Client: What surface does this nanobody cover on its target, an XRE family transcriptional regulator from Kocuria?

Consultant: It lies along one face of a helix and reaches the loop that follows, a patch mixing nonpolar, polar and charged side chains.

Client: Here is the target sequence: MQYLRSVLPHGTISVMTTHKQLALSIRSRMALRDMTQAGLADAIGMGRSALSARMGGSREFTFSELQAIAAALGVSLRDLLPATEEEQR

And the starting nanobody: QVQLVESGGGLVQAGGSLRLSCAASGYTSSLEFVGWFRQAPGKEREGVAAMYVATGYPLYADSVKGRFTISRDKGKNTVYLQMDSLKPEDTATYYCAAIEEDDPGFSFGHWGQGTQVTVSS

Predicted structure:
Amino acid sequence: MQYLRSVLPHGTISVMTTHKQLALSIRSRMALRDMTQAGLADAIGMGRSALSARMGGSREFTFSELQAIAAALGVSLRDLLPATEEEQR
Amino acid sequence: QVQLVESGGGLVQAGGSLRLSCAASGYTSSLEFVGWFRQAPGKEREGVAAMYVATGYPLYADSVKGRFTISRDKGKNTVYLQMDSLKPEDTATYYCAAIEEDDPGFSFGHWGQGTQVTVSS
Repeated sequence: MQYLRSVLPHGTISVMTTHKQLALSIRSRMALRDMTQAGLADAIGMGRSALSARMGGSREFTFSELQAIAAALGVSLRDLLPATEEEQR
Repeated sequence: QVQLVESGGGLVQAGGSLRLSCAASGYTSSLEFVGWFRQAPGKEREGVAAMYVATGYPLYADSVKGRFTISRDKGKNTVYLQMDSLKPEDTATYYCAAIEEDDPGFSFGHWGQGTQVTVSS
């Protein structure tokens, strides 16, 4: 499980959820919109195999890719990202 | 072949409640997602709620958040949609749909025949 941690103003350690949790967030929102993986790839201008590699974990998403995915799914990037350890406290 | 059967629809007054059921059978692998969709006459079908089956994690359309709850029976292949504080705008045919695990297209390939929900003012 991968976390991004936050620390007050001198540096931040934010707990980031695992790649699996991010992929699940994306897949869940795709399911709600009845959007296929091919449809998401087309919407964000990414090749289908490139998106599959990111969803499967062999490649990481860039920030700009996540922004595009959030836009295609009609949510904010904040809503797309899984809860951090900070949010659970 | 996967079969999905919805039940629990009916006529209800505004402010009332209904609980829809979706019984799934016949699949050869685990289901990955179960979703509820609805379609009113003359409108496009829209997603209402979805559940990741392995964990039960739910997601809702903004229009129903706080009023509808998707859940499941751990001992059965049955998924429910509890609908509270119903409004006339919720009137629609409600469909259950599923995605099988390992579906490379990640598509809802299995749909029920629908159950009618009518909310009168």

What touches what?

Consultant: Numbering runs sequentially along each chain, without an antibody scheme. The binder's CDR1 and CDR2 sit against the target helix, from Leu24 to Leu32. CDR3 spans that helix and the stretch through target Gln37, while framework Phe37 rests on target Asp34. The structures and outcomes we discuss are all computed, with each variant judged at its modelled interface, and none is measured.

Client: Call the best design so far the template. Is the CDR1 substitution F33A likely to harm binding?

Consultant: Yes, it is predicted to be very harmful. Binder Phe33 lies against target Arg27, Ser28 and Ala31, and with alanine there is no reliable docked arrangement. A methyl group probably cannot replace the ring's broad contact with the helix.

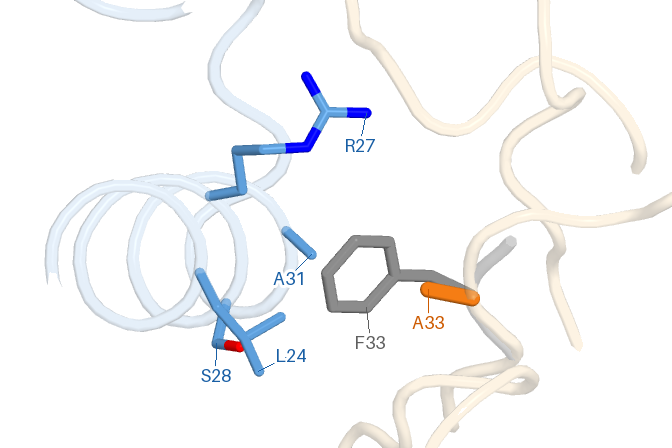
F33A is overlaid on the template's pose near target Arg27, Ser28 and Ala31, with the old side chain gray, the new one orange and target residues blue. Dashes in these pictures mark polar contacts in a single prediction; some don't hold up in repeat predictions, and the text doesn't count them.

Client: Is the F33K variant worse at binding than the template?

Consultant: Yes, far worse in the prediction, and again the complex is uncertain. Lysine is long, but it has no flat face and would bring positive charge near target Arg27. Either could be the trouble, and Phe33 stays.

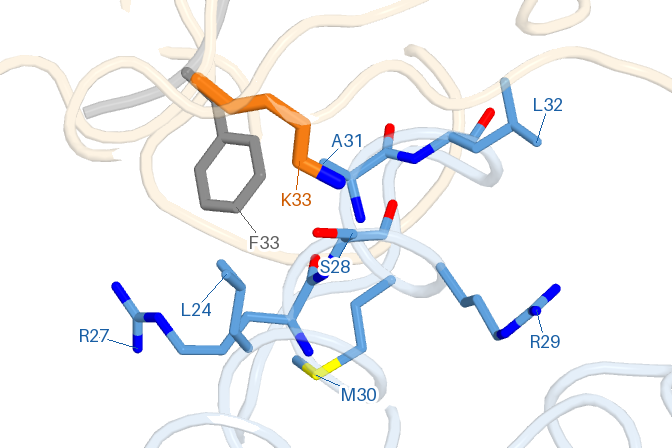
F33K is overlaid on the template's pose beside target Arg27, Ser28 and Ala31.

Client: Does G105Y, in CDR3, bind the target less well?

Consultant: No, it is expected to bind about as well. Binder Gly105 forms a backbone-to-backbone hydrogen bond with target Gln37, and tyrosine preserves it. The ring adds no steady contact, and the template keeps glycine.

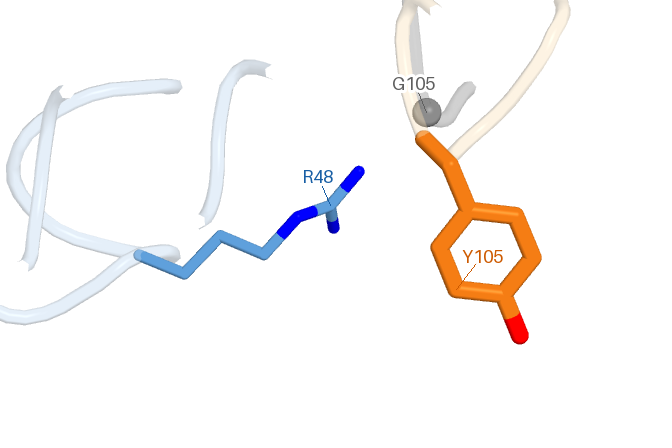
G105Y is shown with target Arg48.

Client: If Y52F in CDR2 were the only difference, would binding remain the same?

Consultant: No, it is predicted to fall sharply. Binder Tyr52 packs against target Leu24, whereas the phenylalanine variant has no trustworthy placement. Only a hydroxyl is removed, which suggests polarity matters here, although the template's contacts reveal no partner for that group.

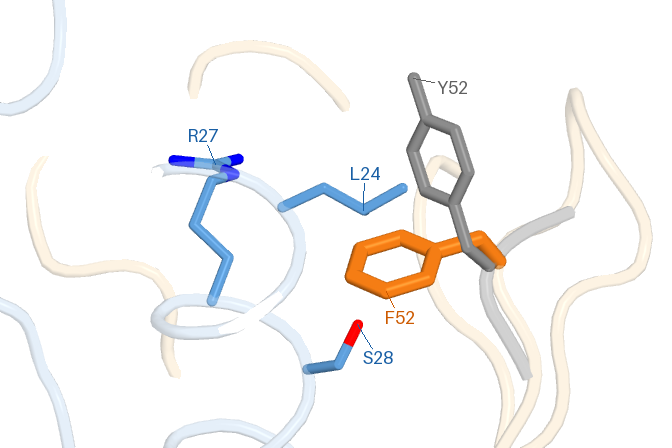
Y52F is overlaid on the template's pose near target Leu24, Arg27 and Ser28.

Client: Where does a variant with L59Y and F106Y land relative to the template?

Consultant: Below it in predicted binding. Binder Leu59, in CDR2, touches target Ser28, Arg29 and Leu32, while Phe106, in CDR3, covers target Arg27, Met30 and Ala31. With two tyrosines, the docking becomes doubtful. Added bulk or polarity may disturb either patch, but I cannot say which.

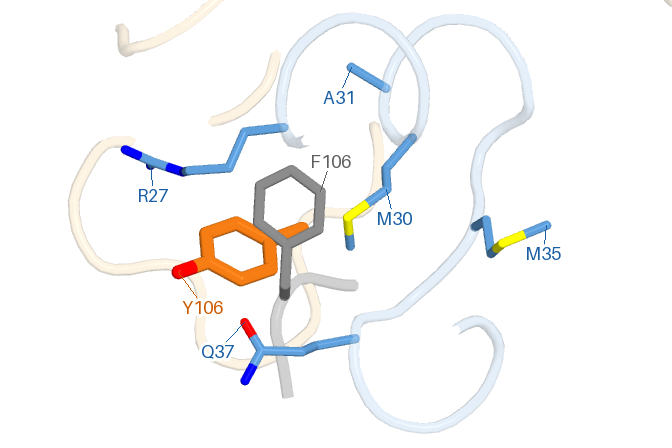
F106Y is shown with target Arg27, Met30 and Ala31.

Client: Is G105N likely to be harmful?

Consultant: No, it is predicted to be strongly beneficial. Asparagine retains the backbone bond to target Gln37, packs against Thr36 and adds a hydrogen bond to the backbone of Ala38. A short amide seems well suited to the spot where the target's loop enters the next helix, where backbone groups often lack partners. This variant becomes the template.

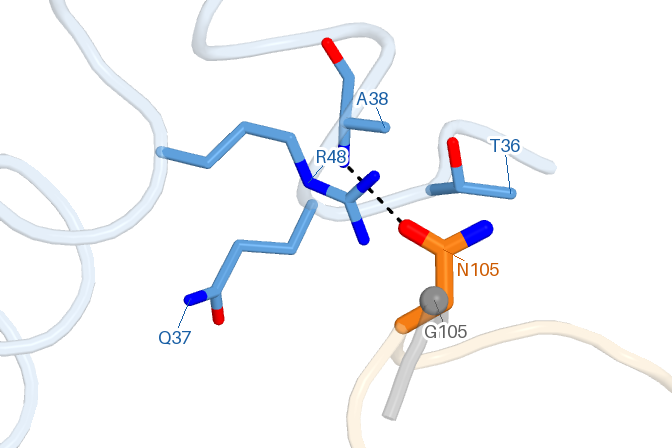
G105N is shown with target Thr36, Gln37 and Ala38.

Client: Is Y52H worse at binding than this new template?

Consultant: No, its predicted binding is better, so His52 carries forward. Histidine packs against target Leu24 just as tyrosine does, so the contacts alone don't explain the gain. Both rings have a polar group that phenylalanine lacks, and the smaller one may simply fit better.

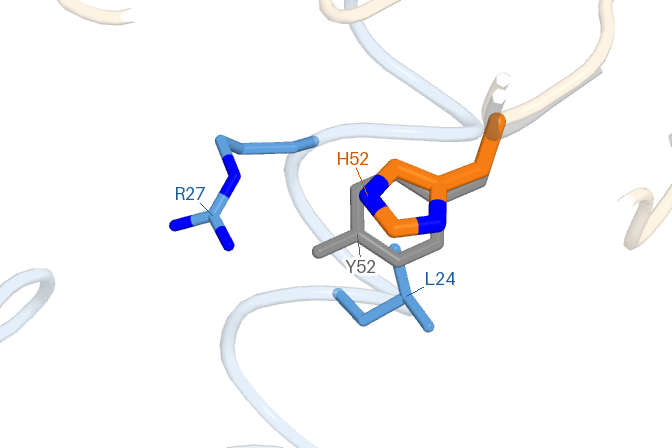
Y52H is shown with target Leu24 and Arg27.

Client: Does H52L with F106N bind less well?

Consultant: Yes, much less well in the model. Binder Leu52 still touches target Leu24. Asn106 keeps contact with target Arg27 and Met30 and hydrogen-bonds to the Arg27 backbone, but loses Ala31. Binder Asn105 adds a bond to the target's Gln37 backbone, and Ala50 replaces Leu59 against target Leu32. The new bonds may not repay the lost ring packing, though neither substitution is isolated.

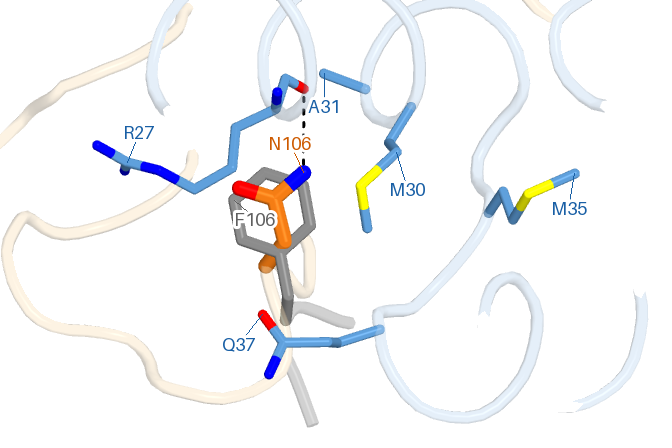
F106N is shown with target Arg27, Met30 and Ala31.

Client: If N105D and F106V were the only differences, would binding hold steady?

Consultant: No, a large decrease is predicted. Binder Asp105 keeps the backbone bond to target Gln37 and forms a salt bridge with Arg48, but gives up Thr36 and Ala38. Val106 reaches the same three target residues as phenylalanine, and binder Ile99 now touches target Ala31. Aspartate cannot donate a side-chain hydrogen bond as asparagine can, and valine offers less surface, so either may contribute.

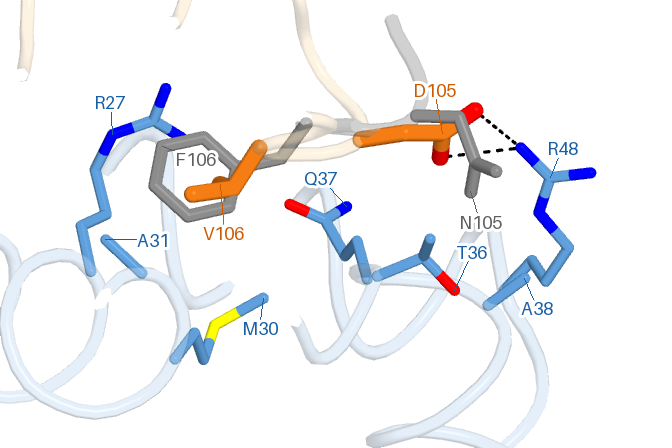
N105D and F106V are shown with target Arg27, Met30, Ala31, Gln37 and Arg48.

Client: Where does F33H land?

Consultant: On par with the template in predicted binding. Histidine preserves the packing against target Arg27, Ser28 and Ala31 and adds a hydrogen bond to Ser28. Target Leu32 again trades binder Leu59 for Ala50. Given the alanine and lysine results, a flat ring seems to be what counts, even a polar one. The template retains Phe33.

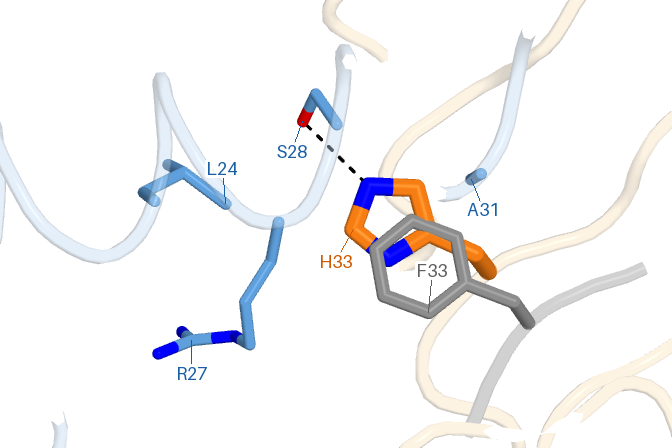
F33H is shown with target Arg27, Ser28 and Ala31.

Client: Are T55S and F108Y together likely to hurt binding?

Consultant: No, they are predicted to help, and both enter the template. Binder position 55, in CDR2, has no steady target contact before or after. In CDR3, Tyr108 keeps phenylalanine's packing against target Ala31 and Asp34 and adds a hydrogen bond to the Ala31 backbone. Binder Ala50 also meets target Leu32. A hydroxyl reaching a carbonyl near the helix end is a plausible explanation, but the pair shares the credit.

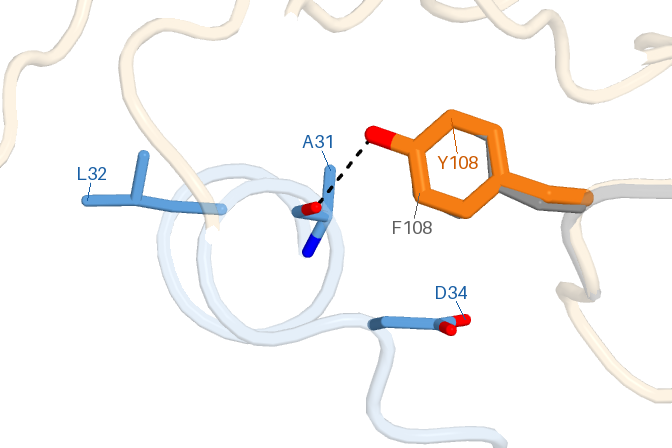
F108Y is shown with target Ala31, Leu32 and Asp34.

Client: Is the variant with S29D and P104D worse at binding?

Consultant: No, the two designs are comparable in the prediction. Binder position 29, in CDR1, makes no lasting contact either way. In CDR3, Pro104 has none, whereas Asp104 forms a salt bridge and a backbone hydrogen bond with target Arg48, which binder Asn105 also touches. Exposed charge pairs often yield little because they compete with water, and that may apply here. Neither substitution is kept.

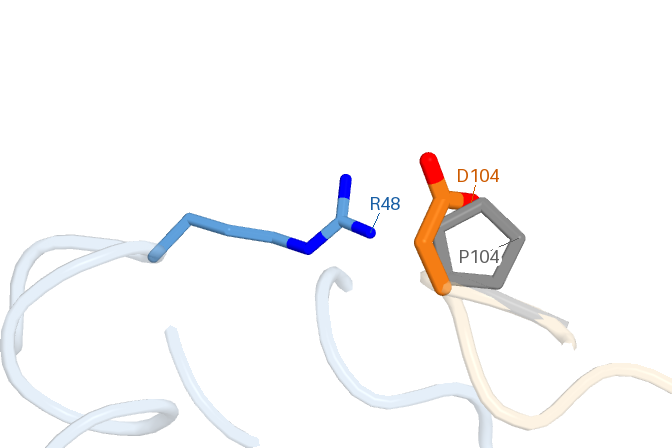
P104D is shown with target Arg48.

Client: Does Y57F bind less well than the template?

Consultant: No, just as well, as far as the model can tell. This CDR2 residue only grazes target Ser28 with either ring, so its hydroxyl appears dispensable. Tyr57 stays.

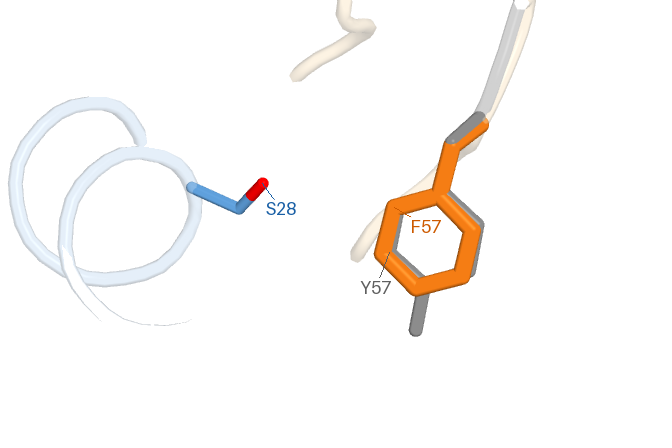
Y57F is shown with target Ser28.

Client: With F33P as the only difference, would binding be unchanged?

Consultant: No, it is expected to drop steeply. Proline keeps target Ala31 but loses Arg27 and Ser28. The salt bridge from binder Glu32 to target Arg27 also disappears, as does binder Leu59's contact with target Leu32. Proline's small, nonaromatic ring covers less and constrains the backbone, which may unsettle its neighbours.

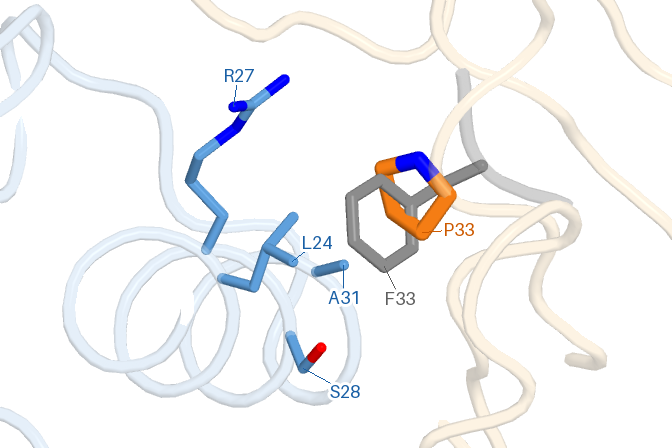
F33P is shown with target Arg27, Ser28 and Ala31.

Client: Where does S29D land on its own?

Consultant: Level with the template for predicted binding, and it is not adopted. Neither serine nor aspartate holds a contact with the target. Binder Ile99 picks up target Ala31, without evident benefit.

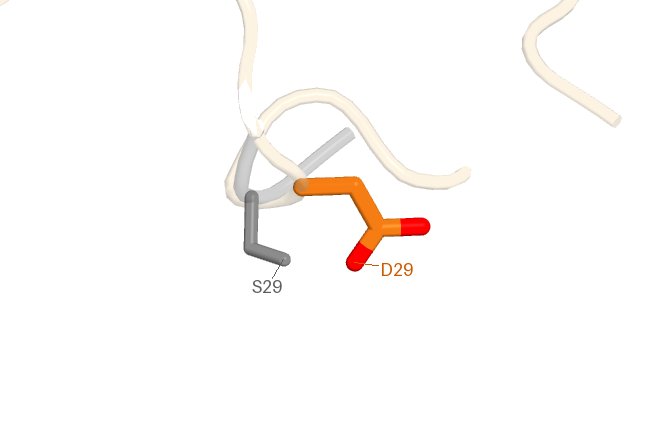
S29D is shown, with no target residue near enough to draw.

Client: Is F33S combined with N105E likely to be harmful?

Consultant: Yes, likely harmful, according to the model. Binder Ser33 merely brushes target Ala31, and Leu59 leaves target Leu32. Glu105 keeps the bonds to target Gln37 and Ala38 and gains a salt bridge with Arg48, but loses Thr36. The setback fits the other ring losses at position 33, although glutamate's share cannot be separated.

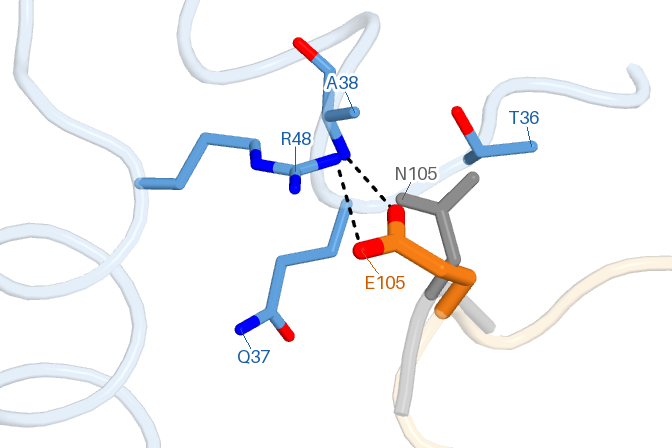
N105E is shown with target Thr36, Gln37, Ala38 and Arg48.

Client: Is P104D alone worse at binding than the template?

Consultant: No, predicted binding is similar, and proline stays. Here Asp104, like Pro104, has no stable target contact. The salt bridge to target Arg48 seen in the double variant therefore looks undependable.

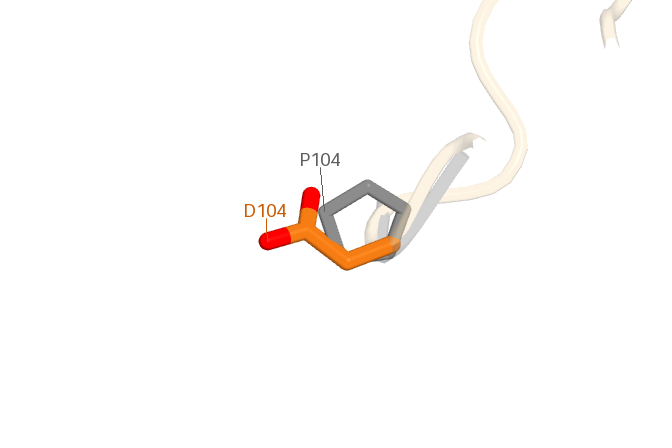
P104D is shown, with no target residue within drawing range.

Client: Does L59A bind less well?

Consultant: No, it is modelled to bind about equally, and the template is unchanged. Alanine still touches target Ser28 and Leu32 but loses Arg29. Binder Lys65 comes near the like-charged target Arg29, and binder Asn105 loses its bond to target Ala38. The contacts don't explain why this costs so little, but leucine's full length seems unnecessary.

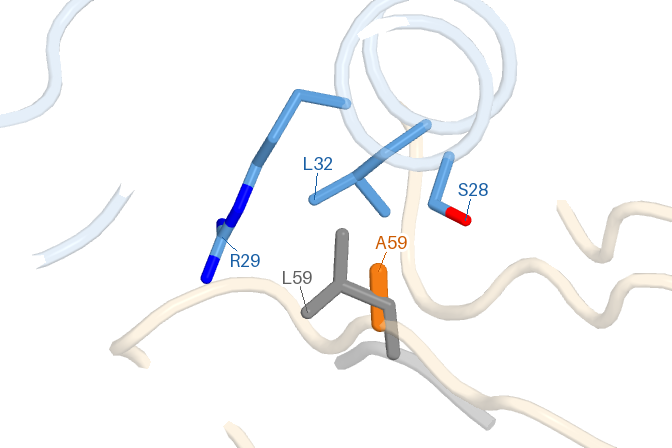
L59A is shown with target Ser28, Arg29 and Leu32.

Client: Which design comes out best overall?

Consultant: The one carrying Y52H, T55S, G105N and F108Y. Its predicted binding is far better than the starting design's, and its interface is modelled with confidence.

Its sequence is: QVQLVESGGGLVQAGGSLRLSCAASGYTSSLEFVGWFRQAPGKEREGVAAMHVASGYPLYADSVKGRFTISRDKGKNTVYLQMDSLKPEDTATYYCAAIEEDDPNFSYGHWGQGTQVTVSS

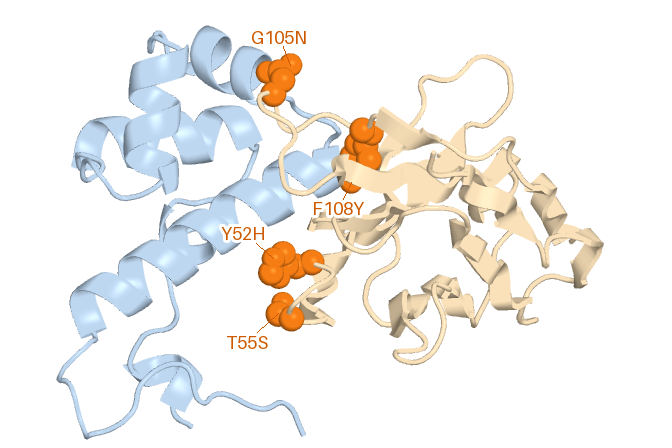
The whole final complex is shown with the target pale blue, the binder pale orange and the side chains that differ from the start as orange spheres.

Client: So what does this target want from a binder?

Consultant: The predictions favor rings along its helix and neutral hydrogen-bonding groups toward the loop. Binder position 33 wants phenylalanine or histidine over target Arg27, Ser28 and Ala31. Position 52 does best with histidine against target Leu24, and position 105 with asparagine at target Thr36, Gln37 and Ala38.

Phe106 over target Arg27, Met30 and Ala31 looks worth keeping, and Tyr108 appears to suit target Ala31 and Asp34, though the evidence for both comes from paired substitutions. Salt bridges from binder Glu32 to target Arg27 and from framework Arg45 to target Asp34 flank this core in the final model. Binder positions 29, 57, 59 and 104 tolerate some change.

The predictions argue against losing the aromatic ring at 33 or putting phenylalanine at 52, and they show no gain in the variants that reach for target Arg48 with an acidic side chain.